The target is an RNA-binding S4 domain-containing protein from Verrucomicrobiota.

Target sequence: MRLDQWLWCVRLYKSRSIAVEAIRAGHVKIGDAETKPAREVHPGDVVHARVGDHVRVLKAIGAPRSRVSAREVPGFAEDLTPPPVPAPPPGLGEPMVARRPRGAGRPTKRERRQIDGLLGA

Starting minibinder: SKEELLEELQNDYDDFRDDYITYIKLVRKRRRKSGKPISDIDIDIMKDMAEYKRELEEKIRKLLQ

Here is the predicted structure of the unmutated complex.
């Protein structure tokens, strides 16, 4: 299965066209190497993919025949993404979001829309 | 449960349908602006989207029987 298809099938990208664009932009690597949309996915491949401001790390278990449901994804891709580094408890948000929201550690609606735009939502 | 599975499939279908429509419009716009035939990769992507659409519809249809 092509890498661009696989990324769509395991739901890492919302559409196959977004997956192609991400690979061509150098946002997707297998191991330490940039790759191409037509690269064949093999069991044991470790895929690093930039999704918005985050990097996802998936180990290929297998190739599904088509795009699968979210509950089926763990049968084909093992999520190895490191957890986010916790922010220091005091001082979070003081420079610019200090007082208003209880949104510490949570992206704003504007940041969410920007992330969704990069994924092609 | 059957009801939960149906809801998941219907949500997937609704999200996909919006993406499918948006992608078709983009491909048509690119063809009009360039005057060139639809690219091989766009054709392959459209085939995958059409097959996935049929698969979701069939799964939903079977659960509604």
């Amino acid at each position: 299965m092509r890498l661009d298809q696989w990324l769509w099938c395991v739901r890492l990208y919302k559409s196959r066209s977004i997956a192609v664009e991400a690979i061509r932009a150098g946002h997707v690597k297998i191991g330490d190497a940039e790759t191409k949309p037509a690269r064949e996915v093999h069991p044991g491949d470790v895929v690093h993919a930039r999704v918005g401001d985050h990097v996802r790390v998936l180990k290929a278990i297998g190739a599904p025949r088509s795009r699968v449901s979210a509950r089926e994804v763990p049968g084909f891709a093992e999520d190895l993404t490191p957890p986010p580094v916790p922010a220091p408890p005091p001082g979070l948000g003081e420079p610019m979001v200090a007082r208003r929201p209880r949104g510490a550690g949570r992206p704003t609606k504007r940041e969410r829309r920007q992330i969704d735009g990069l994924l092609g939502a | 449960s059957k009801e939960e599975l149906l809801e998941e499939l219907q949500n997937d279908y609704d999200d996909f349908r919006d993406d499918y429509i948006t992608y078709i419009k983009l491909v048509r716009k690119r063809r009009r602006k360039s005057g060139k035939p639809i690219s091989d990769i766009d054709i392959d992507i459209m085939k995958d989207m059409a097959e996935y659409k049929r698969e979701l519809e069939e799964k939903i249809r079977k659960l509604l029987q």

All structures and effects on binding described here are computed predictions, not measurements.

## Round 1: D44E and Y52H

In the binder's second helix, Asp44 forms a salt bridge with target Arg16, and Tyr52 rests against target Trp8 and Arg67. If D44E and Y52H are made, binding is probably compromised, so the starting design stays.

Glu44 only grazes target Arg2, and His52 keeps Trp8 but loses Arg67. The binder shifts: its Glu8 gains contacts with target Arg11 and Ser69, while its Asp19 loses a salt bridge and its Ile45 loses its packing. Either change could be responsible.

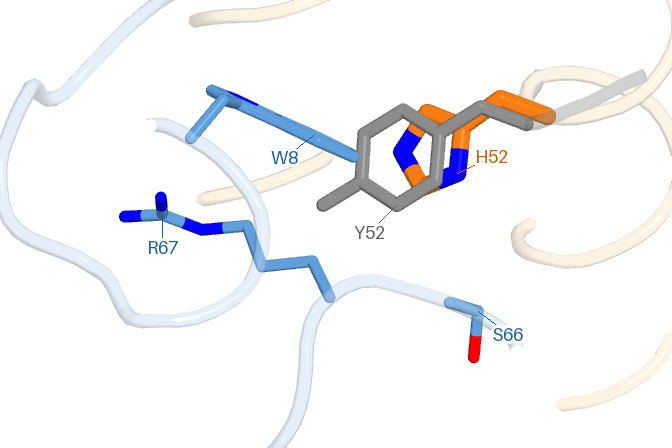
Y52H near target Trp8, Ser66 and Arg67, with the old binder laid onto the new pose (old side chain gray, new orange, target residues blue). These views use one predicted model apiece and draw its polar contacts as dashes; the text follows the consensus of the predictions, so the two can differ.

## Round 2: D19R

Binder Asp19, in the first helix, lies against target Lys14 and pairs with its charge. Once assessed, D19R is predicted to fall far short of the best design so far and is dropped.

No reliable binding arrangement emerges. A long, positive side chain beside Lys14 probably replaces attraction with repulsion.

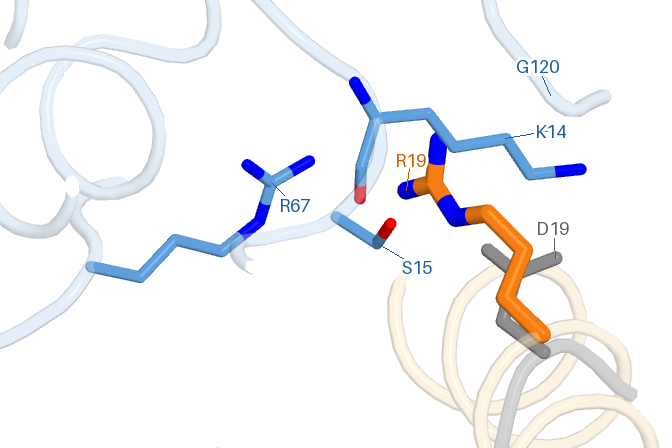
D19R overlaid on the earlier pose, near target Lys14, Ser15 and Arg67.

## Round 3: E55D

Binder Glu55, in the second helix, hydrogen-bonds to target Ser66. Under E55D, interaction with the target is expected to be favoured, and the change is carried forward.

Aspartate keeps the charge but is a methylene shorter, and it only brushes Ser66. The hydrogen bond seems dispensable, though the contacts do not explain the gain.

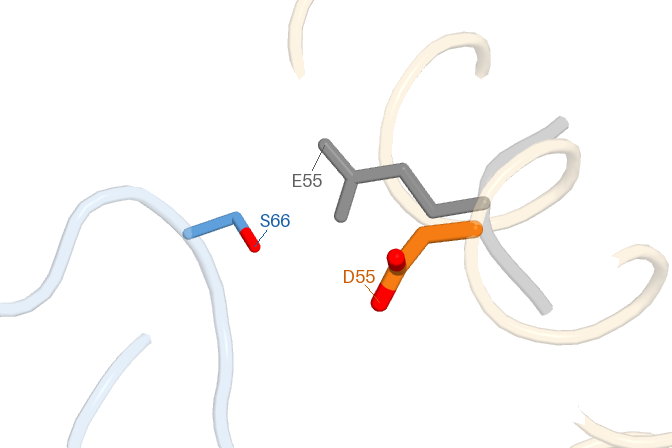
E55D beside target Ser66.

## Round 4: D18E

Binder Asp18, in the first helix, has no lasting contact with the target. When D18E is modelled, the complex is about as stable as before, and Asp18 stays.

Glu18 finds no steady partner either, which likely explains why the extra length matters little.

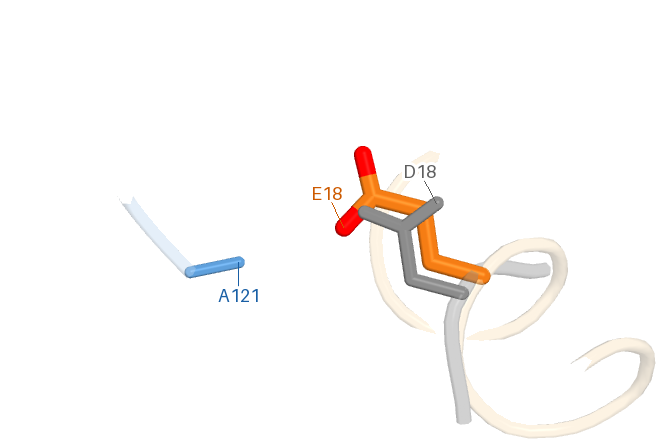
D18E with target Ala121.

## Round 5: E8I and D44Y

Binder Glu8, in the first helix, makes a salt bridge with target Arg71, as binder Asp44 does with target Arg16. If E8I and D44Y are made, predicted binding is severely compromised, and neither is kept.

The variant cannot be placed with confidence. Uncharged side chains cannot form these salt bridges, a plausible cause, although the cost of each change is unknown.

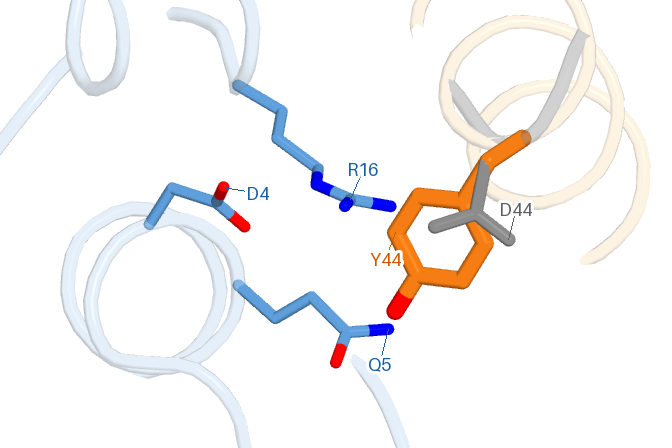
D44Y overlaid on the earlier pose, near target Asp4, Gln5 and Arg16.

## Round 6: Y52F

Y52F removes only the hydroxyl from binder Tyr52, which sits against target Trp8 and Arg67. On assessment, this binder is predicted to underperform the best design so far by a wide margin, so tyrosine stays.

Its position on the target becomes uncertain. An aromatic ring alone appears insufficient. The hydroxyl may suit the polar surroundings of Arg67, but the packing contacts do not explain so large a loss.

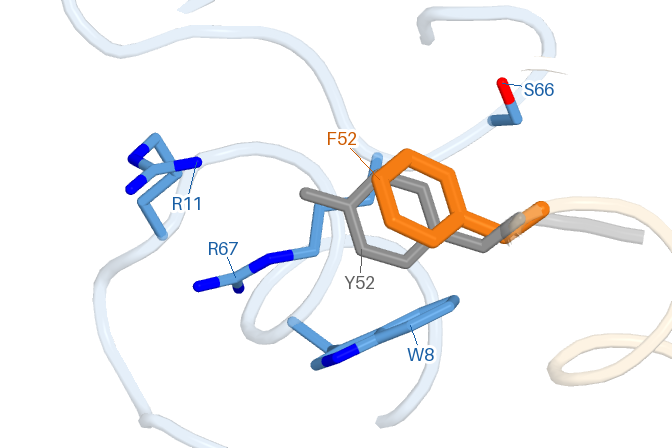
Y52F overlaid on the earlier pose, near target Trp8, Arg11, Ser66 and Arg67.

## Round 7: D48L

Binder Asp48, in the second helix, hydrogen-bonds to target Gln5, nestles against Trp8 and Arg16, and forms a salt bridge with that arginine. Under D48L, interaction is expected to be strongly disfavoured, and the change is discarded.

No dependable pose remains. Leucine has a similar branched shape but can form neither polar interaction, which suggests that filling the space is not enough.

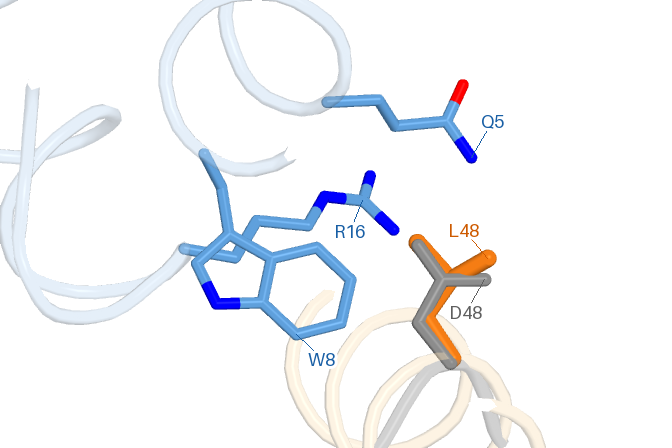
D48L overlaid on the earlier pose, near target Gln5, Trp8 and Arg16.

## Round 8: I45L

Binder Ile45, in the second helix, presses against target Arg16 and Ser17. When I45L is modelled, the complex is greatly destabilized, so isoleucine is retained.

The prediction settles on no clear arrangement. Leucine matches isoleucine in size but branches farther from the backbone, so shape probably matters here.

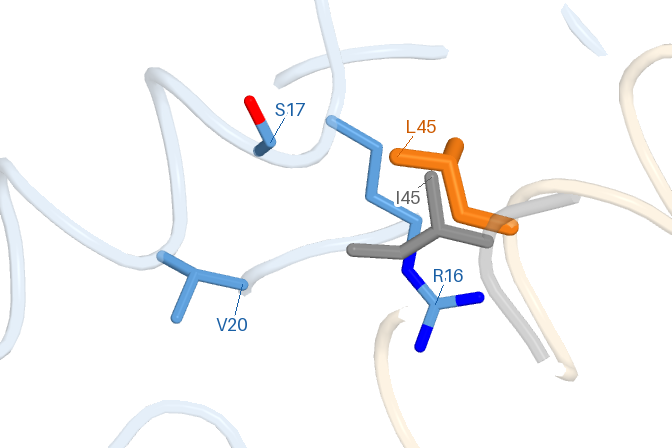
I45L overlaid on the earlier pose, near target Arg16, Ser17 and Val20.

## Round 9: D15E and D55L

Binder Asp15, in the first helix, has no consistent target contact, and binder Asp55 only grazes target Ser66. If D15E and D55L are made, predicted binding improves, and both join the best design so far.

Glu15 just reaches target Lys14, while Leu55 remains at the fringe of Ser66. The longer acid may sit closer to positive charge, and position 55 apparently needs no acid, but neither change can be credited alone.

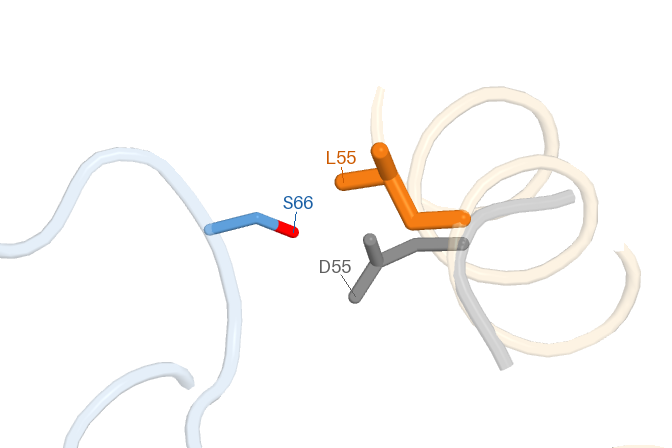
D55L beside target Ser66.

## Round 10: E8L and I45E

Binder Glu8 pairs with target Arg71, and binder Ile45 leans on target Arg16 and Ser17. Assessed with E8L and I45E, the binder is predicted to do far worse than the best design so far, and both changes are dropped.

It adopts a different pose, in which neither new residue holds a target contact. Losing the salt bridge, the packing or both is the likely cause.

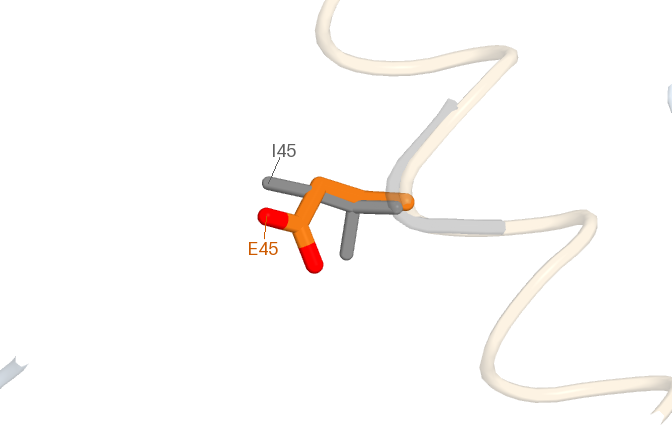
I45E, with the old binder laid onto the new pose.

## Round 11: M49E

Binder Met49, in the second helix, does not steadily touch the target. Under M49E, interaction is predicted to be heavily disfavoured, so methionine stays.

Yet Glu49 gains contacts, lying against target Trp8 and hydrogen-bonding to the backbone of target Arg16. These do not explain the loss. Partly burying a charge may cost more than the new contacts repay.

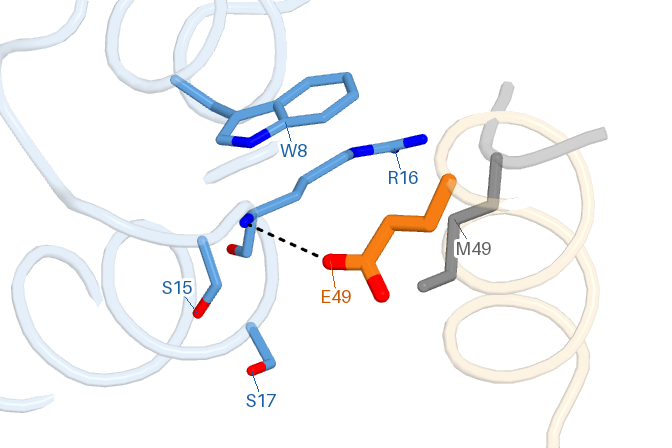
M49E with target Trp8, Ser15, Arg16 and Ser17.

## Round 12: D19N

D19N replaces binder Asp19, which rests on target Lys14 in a salt bridge, with a neutral amide. When this is modelled, the complex is stabilized, and the change is carried forward.

Asn19 hydrogen-bonds to the backbone of Lys14, the pose shifts, and binder Glu15 gains a salt bridge with target Arg67. Together these probably outweigh the lost charge pair. Unlike aspartate, asparagine can donate side-chain hydrogen bonds as well as accept them.

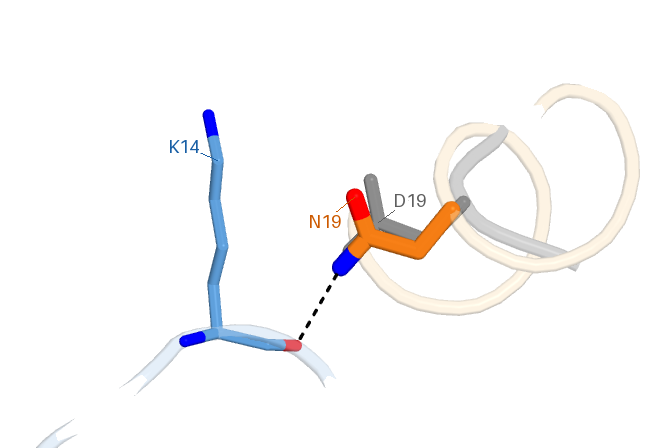
D19N beside target Lys14.

## Round 13: D12H and L26A

In the binder's first helix, Asp12 forms a salt bridge with target Arg11, and Leu26 lightly touches target Ser17. If D12H and L26A are made, binding is expected to suffer badly, and neither is kept.

No trustworthy pose is found. Losing the acid facing Arg11 is a plausible cause, but the smaller side chain at position 26 may contribute.

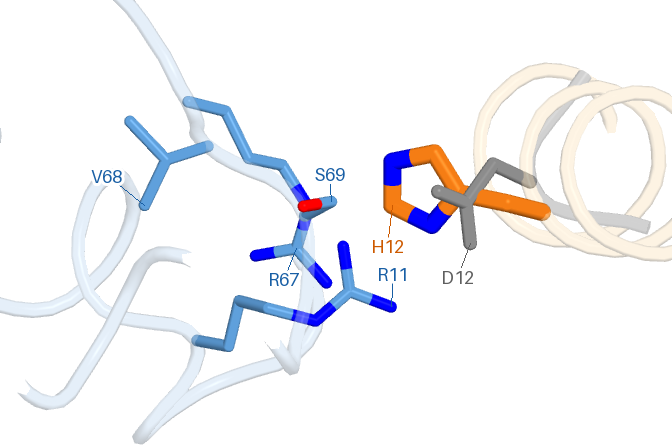
D12H overlaid on the earlier pose, near target Arg11, Arg67, Val68 and Ser69.

## Round 14: I45V and L55I

Binder Ile45 contacts target Arg16 and Ser17, while binder Leu55 skims target Ser66. With I45V and L55I assessed together, the binder is predicted to underperform the best design so far, which stands.

The pose shifts, and Val45 keeps Arg16 but loses Ser17, while Ile55 still only skims Ser66. Valine may be too short, though its effect is not isolated.

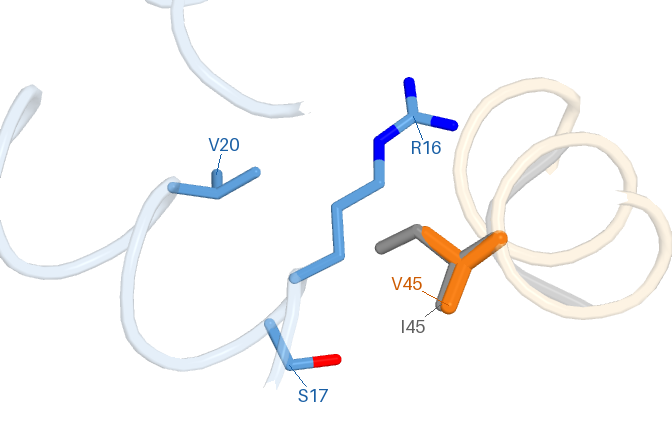
I45V with target Arg16, Ser17 and Val20.

## Round 15: D12E and Y52M

Binder Asp12 pairs with target Arg11, and binder Tyr52 lies against target Trp8 and Arg67. Under D12E and Y52M, interaction is expected to be strongly disfavoured, and both are discarded.

The binder has no convincing placement. Given round 6, removing tyrosine could suffice to explain this, so tolerance for glutamate at position 12 remains unknown.

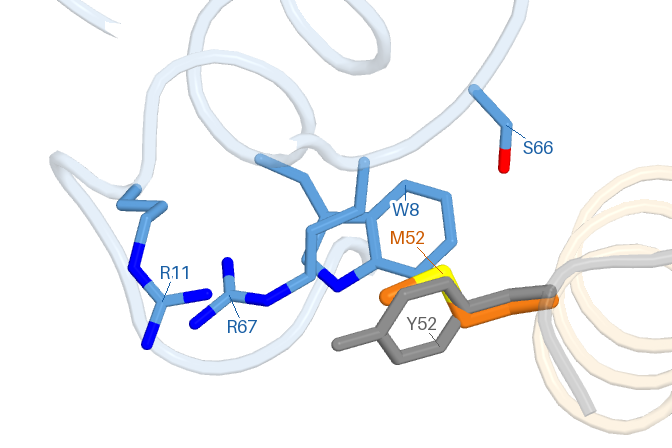
Y52M overlaid on the earlier pose, near target Trp8, Arg11, Ser66 and Arg67.

## Round 16: D18E

Binder Asp18 still lacks a steady target partner. When D18E is modelled in this later design, the stability of the complex is essentially unaffected, and the change is not adopted.

Glu18 again makes no lasting contact. The pose shifts and binder Asp48 loses its packing against target Arg16, apparently at little cost.

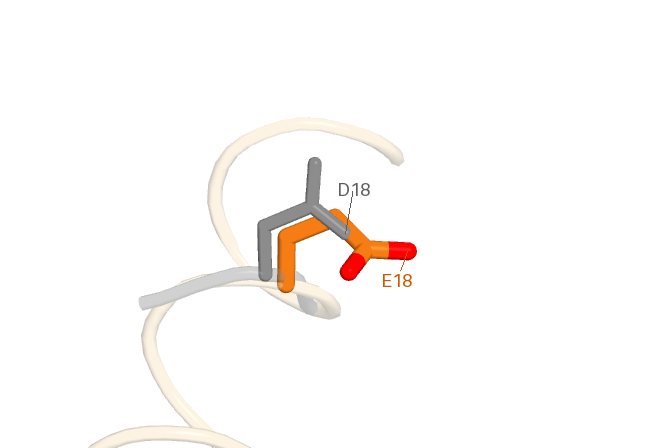
D18E in close-up.

## What the predictions favour

The best design overall carries D15E, D19N and E55L, the last by way of aspartate. It has a confidently modelled interface and is predicted to bind far better than the start.

Final sequence: SKEELLEELQNDYDEFRDNYITYIKLVRKRRRKSGKPISDIDIDIMKDMAEYKRLLEEKIRKLLQ

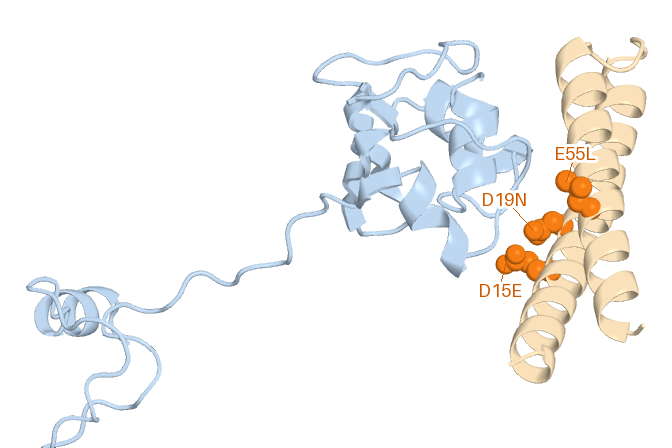
The whole final complex, with the target pale blue, the binder pale orange and the side chains that differ from the start as orange spheres.

The predictions favour a binder that meets the target's arginines with acids: binder Glu8, Asp12 and Glu15 face target Arg71, Arg11 and Arg67 respectively, and binder Asp44 and Asp48 share target Arg16. Asp48, which also engages target Gln5 and Trp8, has the most direct support.

For packing, they favour binder Ile45 against target Arg16 and Ser17, and binder Tyr52 against target Trp8 and Arg67. Binder Tyr23 also rests on Ser17 but is untested. At binder position 19, a neutral amide reaching the backbone of target Lys14 is preferred to aspartate. Position 18 accepts either acid, and position 55 needs no hydrogen bond to target Ser66.

The predictions argue against arginine at binder position 19, glutamate at 49, and hydrophobic replacements for the acids that face arginines. Even changes as conservative as I45L and Y52F are best avoided.